# Fitting an antibody to the helical face of a flavoprotein

A tyrosine stands in the middle of this site on the target, a flavoprotein from Streptomycetaceae. A histidine and a proline precede it, and the surrounding helices offer alanines, leucines and two glutamates.

Target sequence: MTGDQPVLYLLGTGAQPVLTIAAAVEQAQADGWRVCLGLTPTAARWLHPYLAGLEALTGAPVRSHYKLPGEEDVWPTADVVLLAPATFNTINRWALGLTDSFVVGYAAEALGRGIPTVALPCVNAALAAHPQYARSVETLRLAGARVVLPETNTAPGQDDTPDFGWALALHEARNALQHPAP

Starting antibody Fv: VH: EVQLVESGGGLVQPGRSLRLSCTASGFTFSDYFMSWVRQAPGKGLEWVAEINTKKYDSHTEYAESVKGRFTISRDDSKSIVYLQMNSLRTEDTALYYCTRVKVELIRPPLQFVTYMDVWGKGTTVTVSS VL: DIQMTQSPSSVSASVGDRVTITCRASQSIFLWLNWYQQKPGKAPKLLIYAASNLQSGVPSRFSGSGSGTDFTLTISSLQPEDFASYFCQQSFIYPYTFGGGTKVEME

Structure prediction before any mutation:
């Protein structure tokens, strides 16, 4: 029933795979999700030509900022939060509870509310080697987040390619809906 | 019937200012992004600036070579897009085209793309001592 | 900024020749690549958008291909009206950028 349709918050950050997020929205809708799309200011700037089209595609406002005091919440409550792509900066700020942006704020709040939360990072090998990154991933996993890391990166230059794992991200979101306990 | 007509070009000394205008007709102006593209004599095309619709606060983007000196703006009630050019340099000498930008959803894969589907005839700006 | 490199810078060809123009992006731009034609003394005209989509009213002898970093515009049988300059343009990320152009001249 459409009234019982599960709600996915798809939260995109400023990594180049975000530029293909329309395909992810369409696939999520085909999987049965009601999609609410949120973007960091950087991602929203990159997608600026397409925001009207993305709003039409999702059927809900595309958000990139906290609502002002007194404004109504225009999104239904999330059943799953998917943070994809997630930058190195986003992963670290999320793990540290630094909620200066709308996207990180919702991801942090989702953990506290027990909403199943999946992240698919897009972080190059050099940044992934920084010791804070592994600590942040561990912190988020201990908090119940599903941080999905690629098994291997066979070529360093391929870390920045456009073949991002949207199918993997959405598979993990469906799994999180069916098995909400971490 | 879709037309873009540029005006306001001319000869100007370095360091001075000009304002270009582009008058649009034959389409619903407020629904379209607008942009400026320039072409120096005997040279290729250089994208200069773009302005979004009023729904998205008329968001603007600029080429690095003009950022801080040029300002694109629009007046939807008059169907005009402007390019305010300050601190002009000799390398700004060019034919300036006004363009209409179309956003289209294509597949496969599903993605939004943009392109400049209508061009004006251009207006010449010459920056010379 | 994404640099767009076109080759050749010019080509001499005869009516009926097959002409191939290439455009290379400094990083992947997926399919966000447009082709424009500019005849002498005229404004540019859109030929192809999103790498391979032919704009309405453009003859079928024009075709585009490629994705990622390498793109090709092909004119299968050159006609007298095709002697012009051709420009590729990426619309993947701001600032949008054009290739340096390819002038197709009569031999």

Residues are numbered sequentially along each chain, not by an antibody convention. All structures and binding outcomes here are computed predictions, not measurements. Each trial is compared with the parent sequence, meaning the best design so far.

## 1. Heavy-chain Phe112→Tyr/Thr114→Leu

In CDR-H3, Phe112 lies against target Ala22, Tyr50, Gly53 and Leu54, and Thr114 also meets Tyr50. If the binder is given both replacements, it will likely bind far worse, so the parent stays. The variant has no reliable placement on the target. Added bulk may crowd this patch, but neither replacement can be blamed alone.

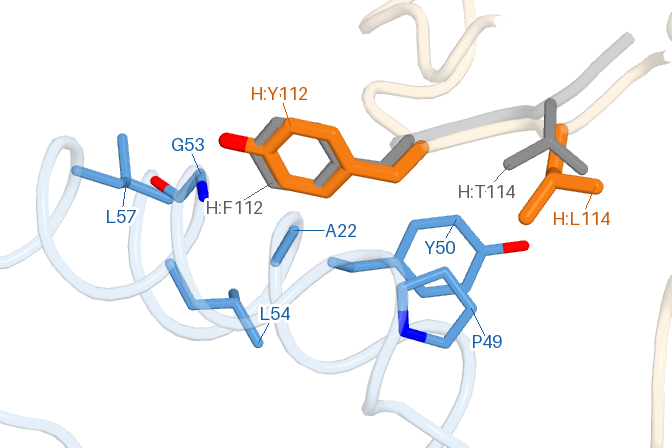
Heavy-chain Phe112→Tyr/Thr114→Leu near target Ala22, Tyr50, Gly53 and Leu54, with old side chains gray, new ones orange and target residues blue. The close-ups each come from a single predicted structure, whose polar contacts are dashed; the text goes by what most predictions agree on, which may be fewer bonds.

## 2. Heavy-chain Phe112→Trp/light-chain Tyr94→Leu

Heavy-chain Phe112 covers the patch around target Gly53, while light-chain Tyr94, in CDR-L3, rests on target Pro49. The prediction for this pair is greatly weakened binding, and it is dropped. No dependable complex emerges. Tryptophan may be too large, though losing the light-chain ring could also matter.

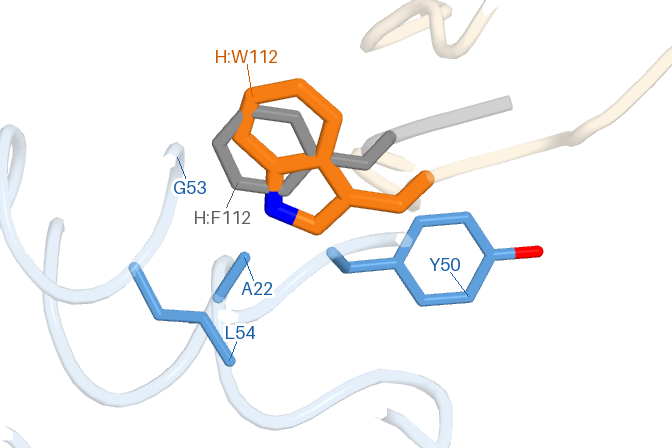
Heavy-chain Phe112→Trp beside target Ala22, Tyr50, Gly53 and Leu54.

## 3. Heavy-chain Tyr56→Ile

Tyr56, in CDR-H2, contacts target His48, Leu51 and Ala52 and hydrogen-bonds to the backbone of the last two. Evaluated by computation, isoleucine hurts binding and is not kept. Its contacts are uncertain, but it has neither the flat ring nor the hydroxyl, which probably explains the loss.

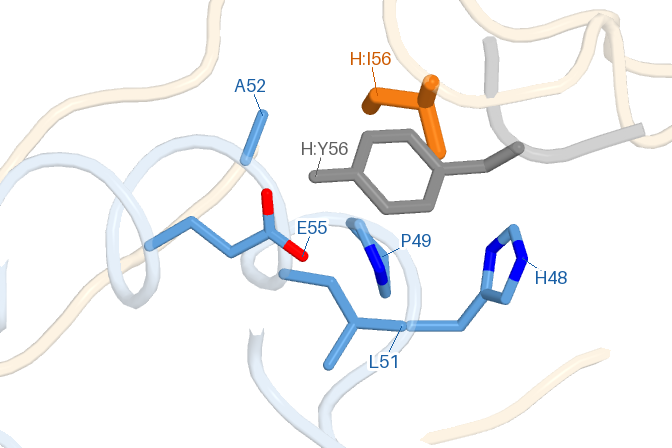
Heavy-chain Tyr56→Ile near target His48, Leu51 and Ala52.

## 4. Heavy-chain Leu110→Thr

Leu110, in CDR-H3, leans on target Glu26 and Leu57. Applied to the parent sequence, threonine is predicted to favor binding, and it is carried forward.

Thr110 leaves target Leu57, settles against Ala22, Ala23 and Glu26, and hydrogen-bonds to the glutamate. Elsewhere, light-chain Phe30 loses touch with target Pro162. Alanines project little from a helix, so a shorter side chain may let the loop sit more snugly against them.

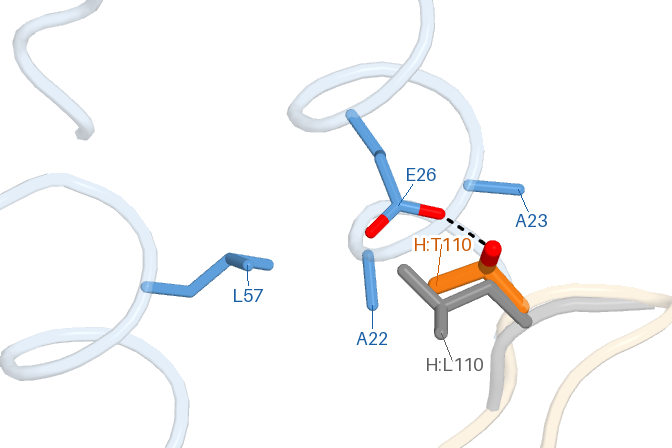
Heavy-chain Leu110→Thr among target Ala22, Ala23, Glu26 and Leu57.

## 5. Light-chain Ser28→Arg

Ser28, in CDR-L1, makes no consistent contact with the target. The modelled interaction suffers with arginine, so serine stays. Arg28 reaches target Asp159 and hydrogen-bonds to the backbone there and at Gly157. These gains do not explain the result, although immobilizing a long, charged side chain may cost more than they return.

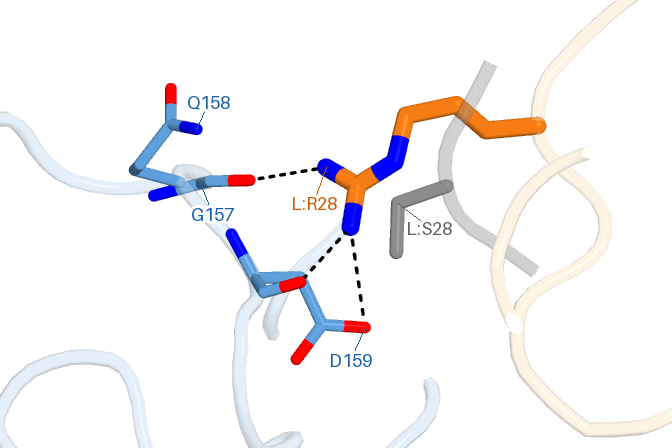
Light-chain Ser28→Arg beside target Gly157, Gln158 and Asp159.

## 6. Heavy-chain Thr110→Val

Thr110 touches target Ala22, Ala23 and Glu26, with a hydrogen bond to the last. Were the binder to take on valine, the expected result would be essentially no change in binding, and threonine remains.

Valine has nearly the same shape and keeps the same neighbors without the hydrogen bond. This suggests that threonine's advantage over leucine comes mainly from its compact, beta-branched shape.

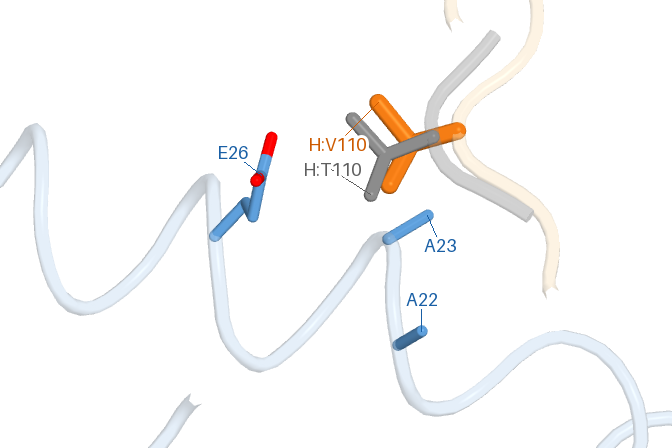
Heavy-chain Thr110→Val with target Ala22, Ala23 and Glu26.

## 7. Light-chain Phe92→Val

Phe92, in CDR-L3, lies against target Gln16 and Leu19. Given valine here, the binder will likely bind about as well as before, so the parent stands. Val92 retains only Leu19, which light-chain Phe30 now also touches. The ring at position 92 seems dispensable, perhaps because this neighbor compensates.

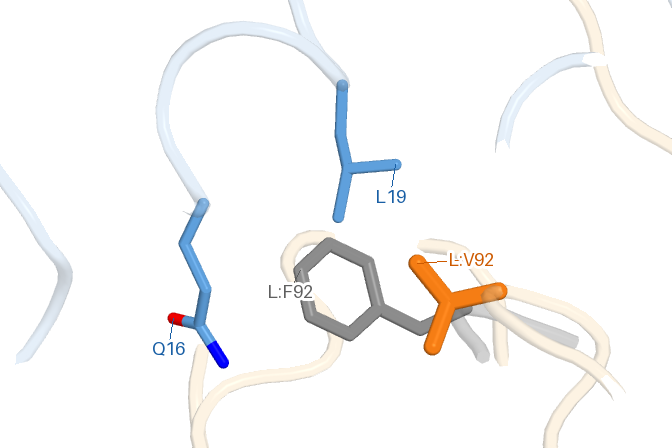
Light-chain Phe92→Val near target Gln16 and Leu19.

## 8. Heavy-chain Tyr56→Asn/Leu105→Val

Tyr56 rests on target Leu51 and Ala52 and hydrogen-bonds to their backbone, while Leu105, in CDR-H3, only grazes target Leu57. The computed verdict is much weaker binding, and both replacements are discarded. The variant cannot be placed with confidence. Asparagine can form hydrogen bonds but may be too short to stand in for tyrosine, although the valine could share the blame.

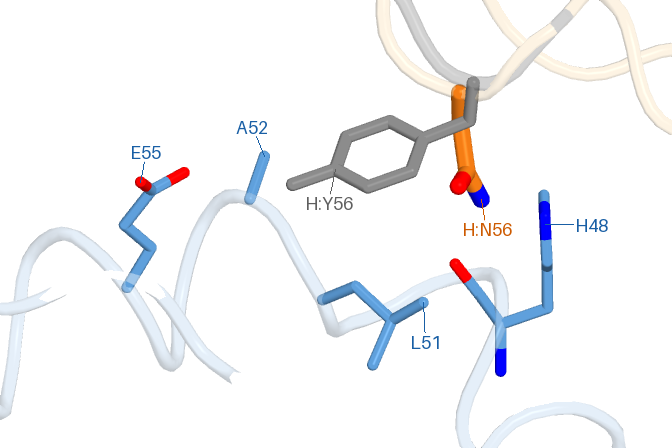
Heavy-chain Tyr56→Asn, overlaid on the earlier design's pose, with target His48, Leu51, Ala52 and Glu55.

## 9. Heavy-chain Asn52→Ile

Asn52, in CDR-H2, both touches and hydrogen-bonds to target His48. When modelled, isoleucine hurts binding, so asparagine is retained. Ile52 still meets the histidine but loses the hydrogen bond. The imidazole ring apparently prefers a polar partner here.

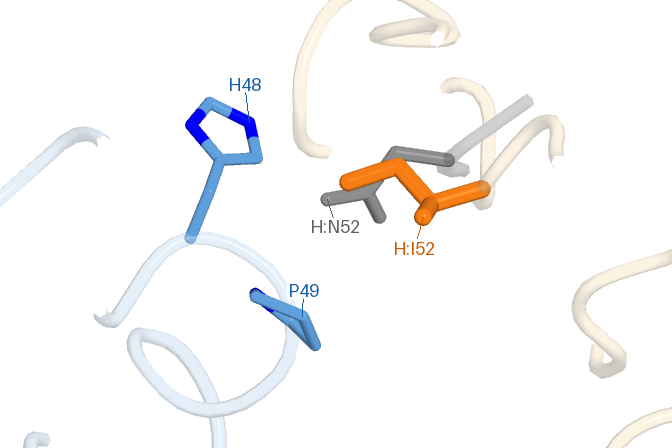
Heavy-chain Asn52→Ile beside target His48 and Pro49.

## 10. Light-chain Ser28→Gln/Phe92→Ala

Ser28 has no steady partner on the target, whereas Phe92 covers target Gln16 and Leu19. Applied together, these replacements favor predicted binding, and both join the parent sequence.

Gln28 now lies against target Gln16, Ala92 just brushes target Trp46, and light-chain Phe30 picks up target Leu19. Removing the bulky ring may let CDR-L1 take over this surface, but the effects of the two replacements cannot be separated.

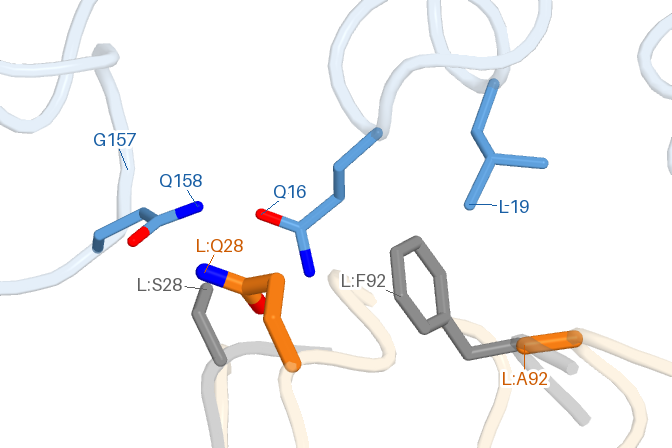
Light-chain Ser28→Gln/Phe92→Ala with target Gln16, Leu19, Gly157 and Gln158.

## 11. Light-chain Phe30→Tyr

Phe30, in CDR-L1, now spans target Gln16, Leu19 and Thr20. The predicted interaction benefits from tyrosine, and this variant becomes the parent sequence.

Tyr30 keeps target Gln16 and Thr20 but releases Leu19. Across the interface, heavy-chain Thr110 gains a backbone-to-backbone hydrogen bond with target Ala23. A more polar ring may suit the glutamine and threonine, and the distant bond hints at a small shift in how the antibody sits.

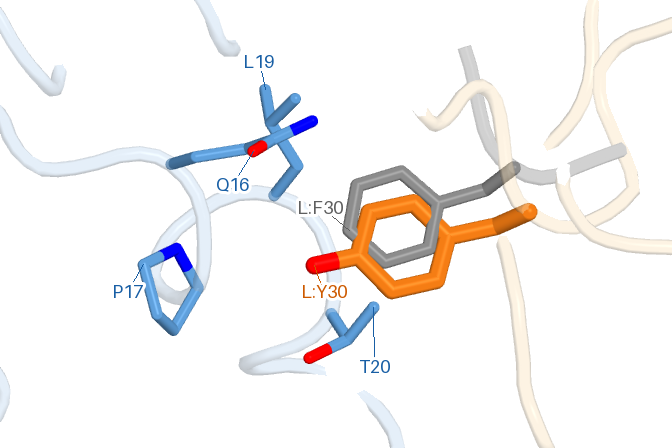
Light-chain Phe30→Tyr near target Gln16, Pro17, Leu19 and Thr20.

## 12. Light-chain Tyr30→Thr

Tyr30 rests on target Gln16 and Thr20. Were threonine to take its place, the expected result would be a loss of binding strength, so tyrosine stays.

Thr30 scarcely reaches target Thr20. Heavy-chain Tyr56 also loses contact with target His48, and the backbone bond to target Ala23 disappears. Threonine is probably too short to support this edge of the interface.

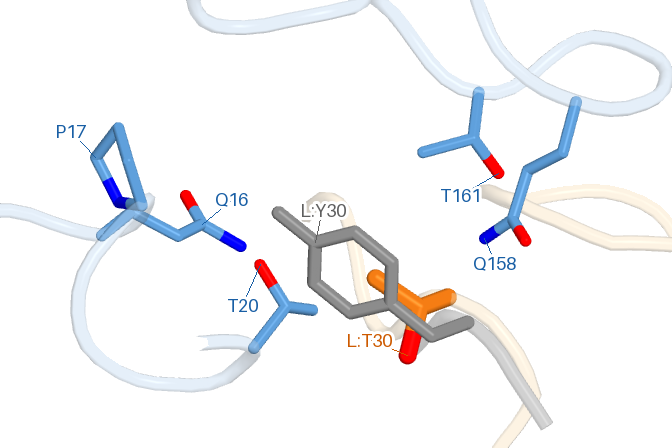
Light-chain Tyr30→Thr beside target Gln16, Pro17 and Thr20.

## 13. Light-chain Ser91→Phe

Ser91, in CDR-L3, makes only glancing contact with target Tyr50. If the binder is given phenylalanine here, it is predicted to bind far worse, and the replacement is dropped.

Phe91 engages Tyr50 no better than serine does. Meanwhile, light-chain Trp32 loses both its packing and its hydrogen bond with that tyrosine and meets target Thr20 instead. The backbone bond to target Ala23 also goes. The new ring seems to displace a useful neighbor without doing its job.

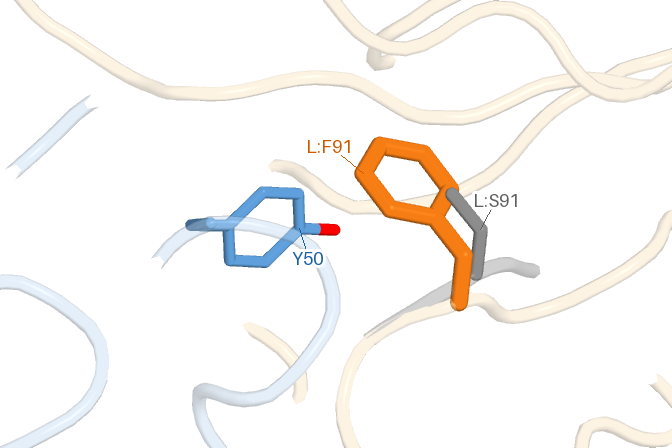
Light-chain Ser91→Phe with target Tyr50.

## 14. Heavy-chain Phe112→Arg

Phe112 occupies the patch formed by target Ala22, Tyr50, Gly53 and Leu54. The prediction for arginine is sharply weakened binding, so phenylalanine remains. No trustworthy arrangement of the complex emerges. A charged group probably fares poorly on this largely nonpolar surface, where little can replace the water it sheds.

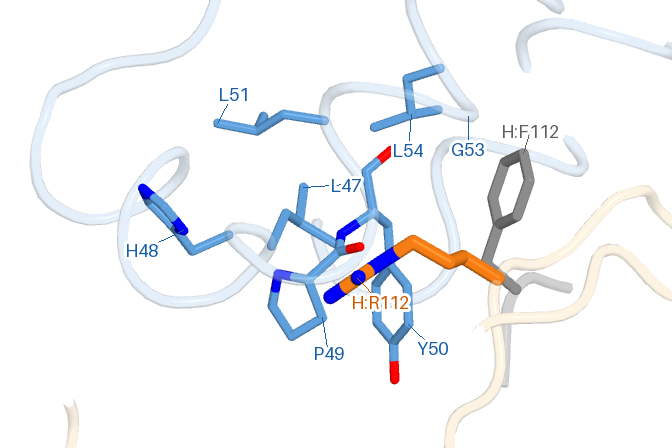
Heavy-chain Phe112→Arg, overlaid on the earlier design's pose, near target Tyr50, Gly53 and Leu54.

## 15. Light-chain Ser91→Ala/Tyr94→Glu

Ser91 skims target Tyr50, and Tyr94 sits on target Pro49. Evaluated together, the replacements neither clearly help nor hurt predicted binding, and the parent is kept.

Ala91 stays in light contact with Tyr50, while Glu94 touches and hydrogen-bonds to target His48. Heavy-chain Asn52 and Tyr56 stop packing against that histidine, and the backbone bond to target Ala23 is lost. The gains and losses plausibly cancel.

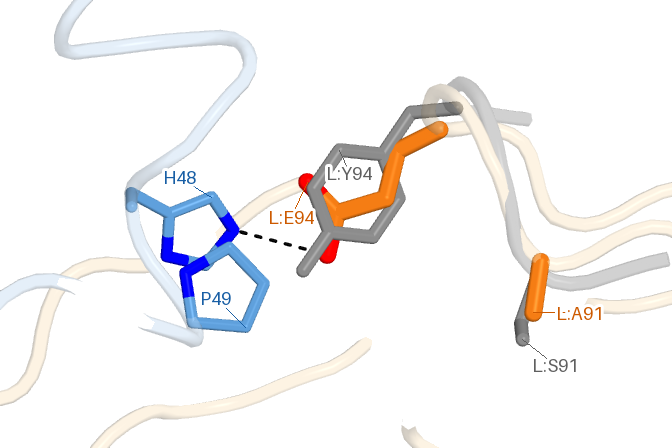
Light-chain Ser91→Ala/Tyr94→Glu with target His48 and Pro49.

## 16. Light-chain Tyr30→Gln

Tyr30 lays its ring against target Gln16 and Thr20. Applied to the parent sequence, glutamine is expected to disfavor binding and is not adopted.

Gln30 only brushes target Gln16, Leu19, Thr20 and Pro162. Packing lapses between heavy-chain Tyr56 and target His48 and between heavy-chain Arg107 and target Glu26, and the backbone bond to target Ala23 goes too. Polarity apparently cannot substitute for a broad, rigid ring.

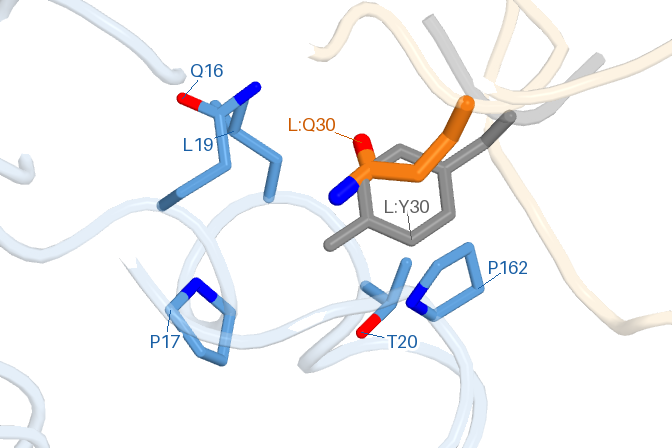
Light-chain Tyr30→Gln among target Gln16, Leu19, Thr20 and Pro162.

## What this target wants from a binder

The best design, from trial 11, carries heavy-chain Leu110→Thr and light-chain Ser28→Gln/Phe30→Tyr/Phe92→Ala. It is predicted to bind far better than the start, and its interface is modelled with confidence.

Final sequence: VH: EVQLVESGGGLVQPGRSLRLSCTASGFTFSDYFMSWVRQAPGKGLEWVAEINTKKYDSHTEYAESVKGRFTISRDDSKSIVYLQMNSLRTEDTALYYCTRVKVELIRPPTQFVTYMDVWGKGTTVTVSS VL: DIQMTQSPSSVSASVGDRVTITCRASQQIYLWLNWYQQKPGKAPKLLIYAASNLQSGVPSRFSGSGSGTDFTLTISSLQPEDFASYFCQQSAIYPYTFGGGTKVEME

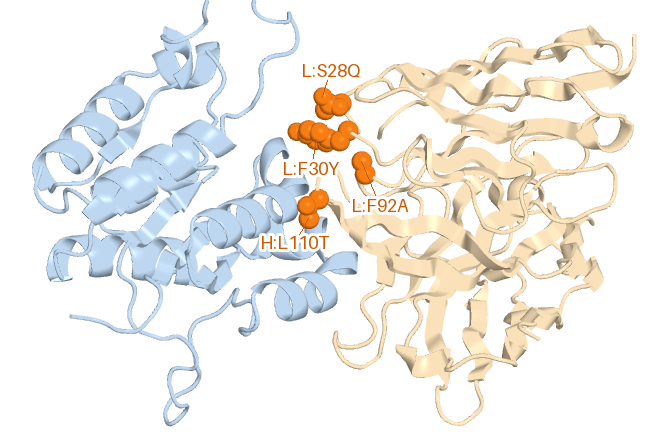
The whole final complex, with the target pale blue, the binder pale orange and side chains that differ from the start as orange spheres.

At the center, the predictions favor surrounding target Tyr50 with heavy-chain Val103, Phe112 and Thr114 and light-chain Trp32. Every variant lacking heavy-chain Phe112 fares far worse, though only arginine is tested alone. Light-chain position 91 is best kept small, apparently to leave Trp32 undisturbed.

Near target His48 and Ala52, they favor hydrogen bonds from heavy-chain Asn52 and the aromatic Tyr56. The final model also has salt bridges from heavy-chain Lys55, Glu61 and Arg107 to target Glu55, Arg45 and Glu26, respectively, although no trial tests them.

Along the target's stretch from Gln16 to Glu26, they favor a compact threonine or valine at heavy-chain 110, tyrosine at light-chain 30, and light-chain Gln28 paired with Ala92. They argue against adding bulk or charge beside target Tyr50, removing the rings at heavy-chain 56 or light-chain 30, and placing arginine at light-chain 28, despite the contacts it adds.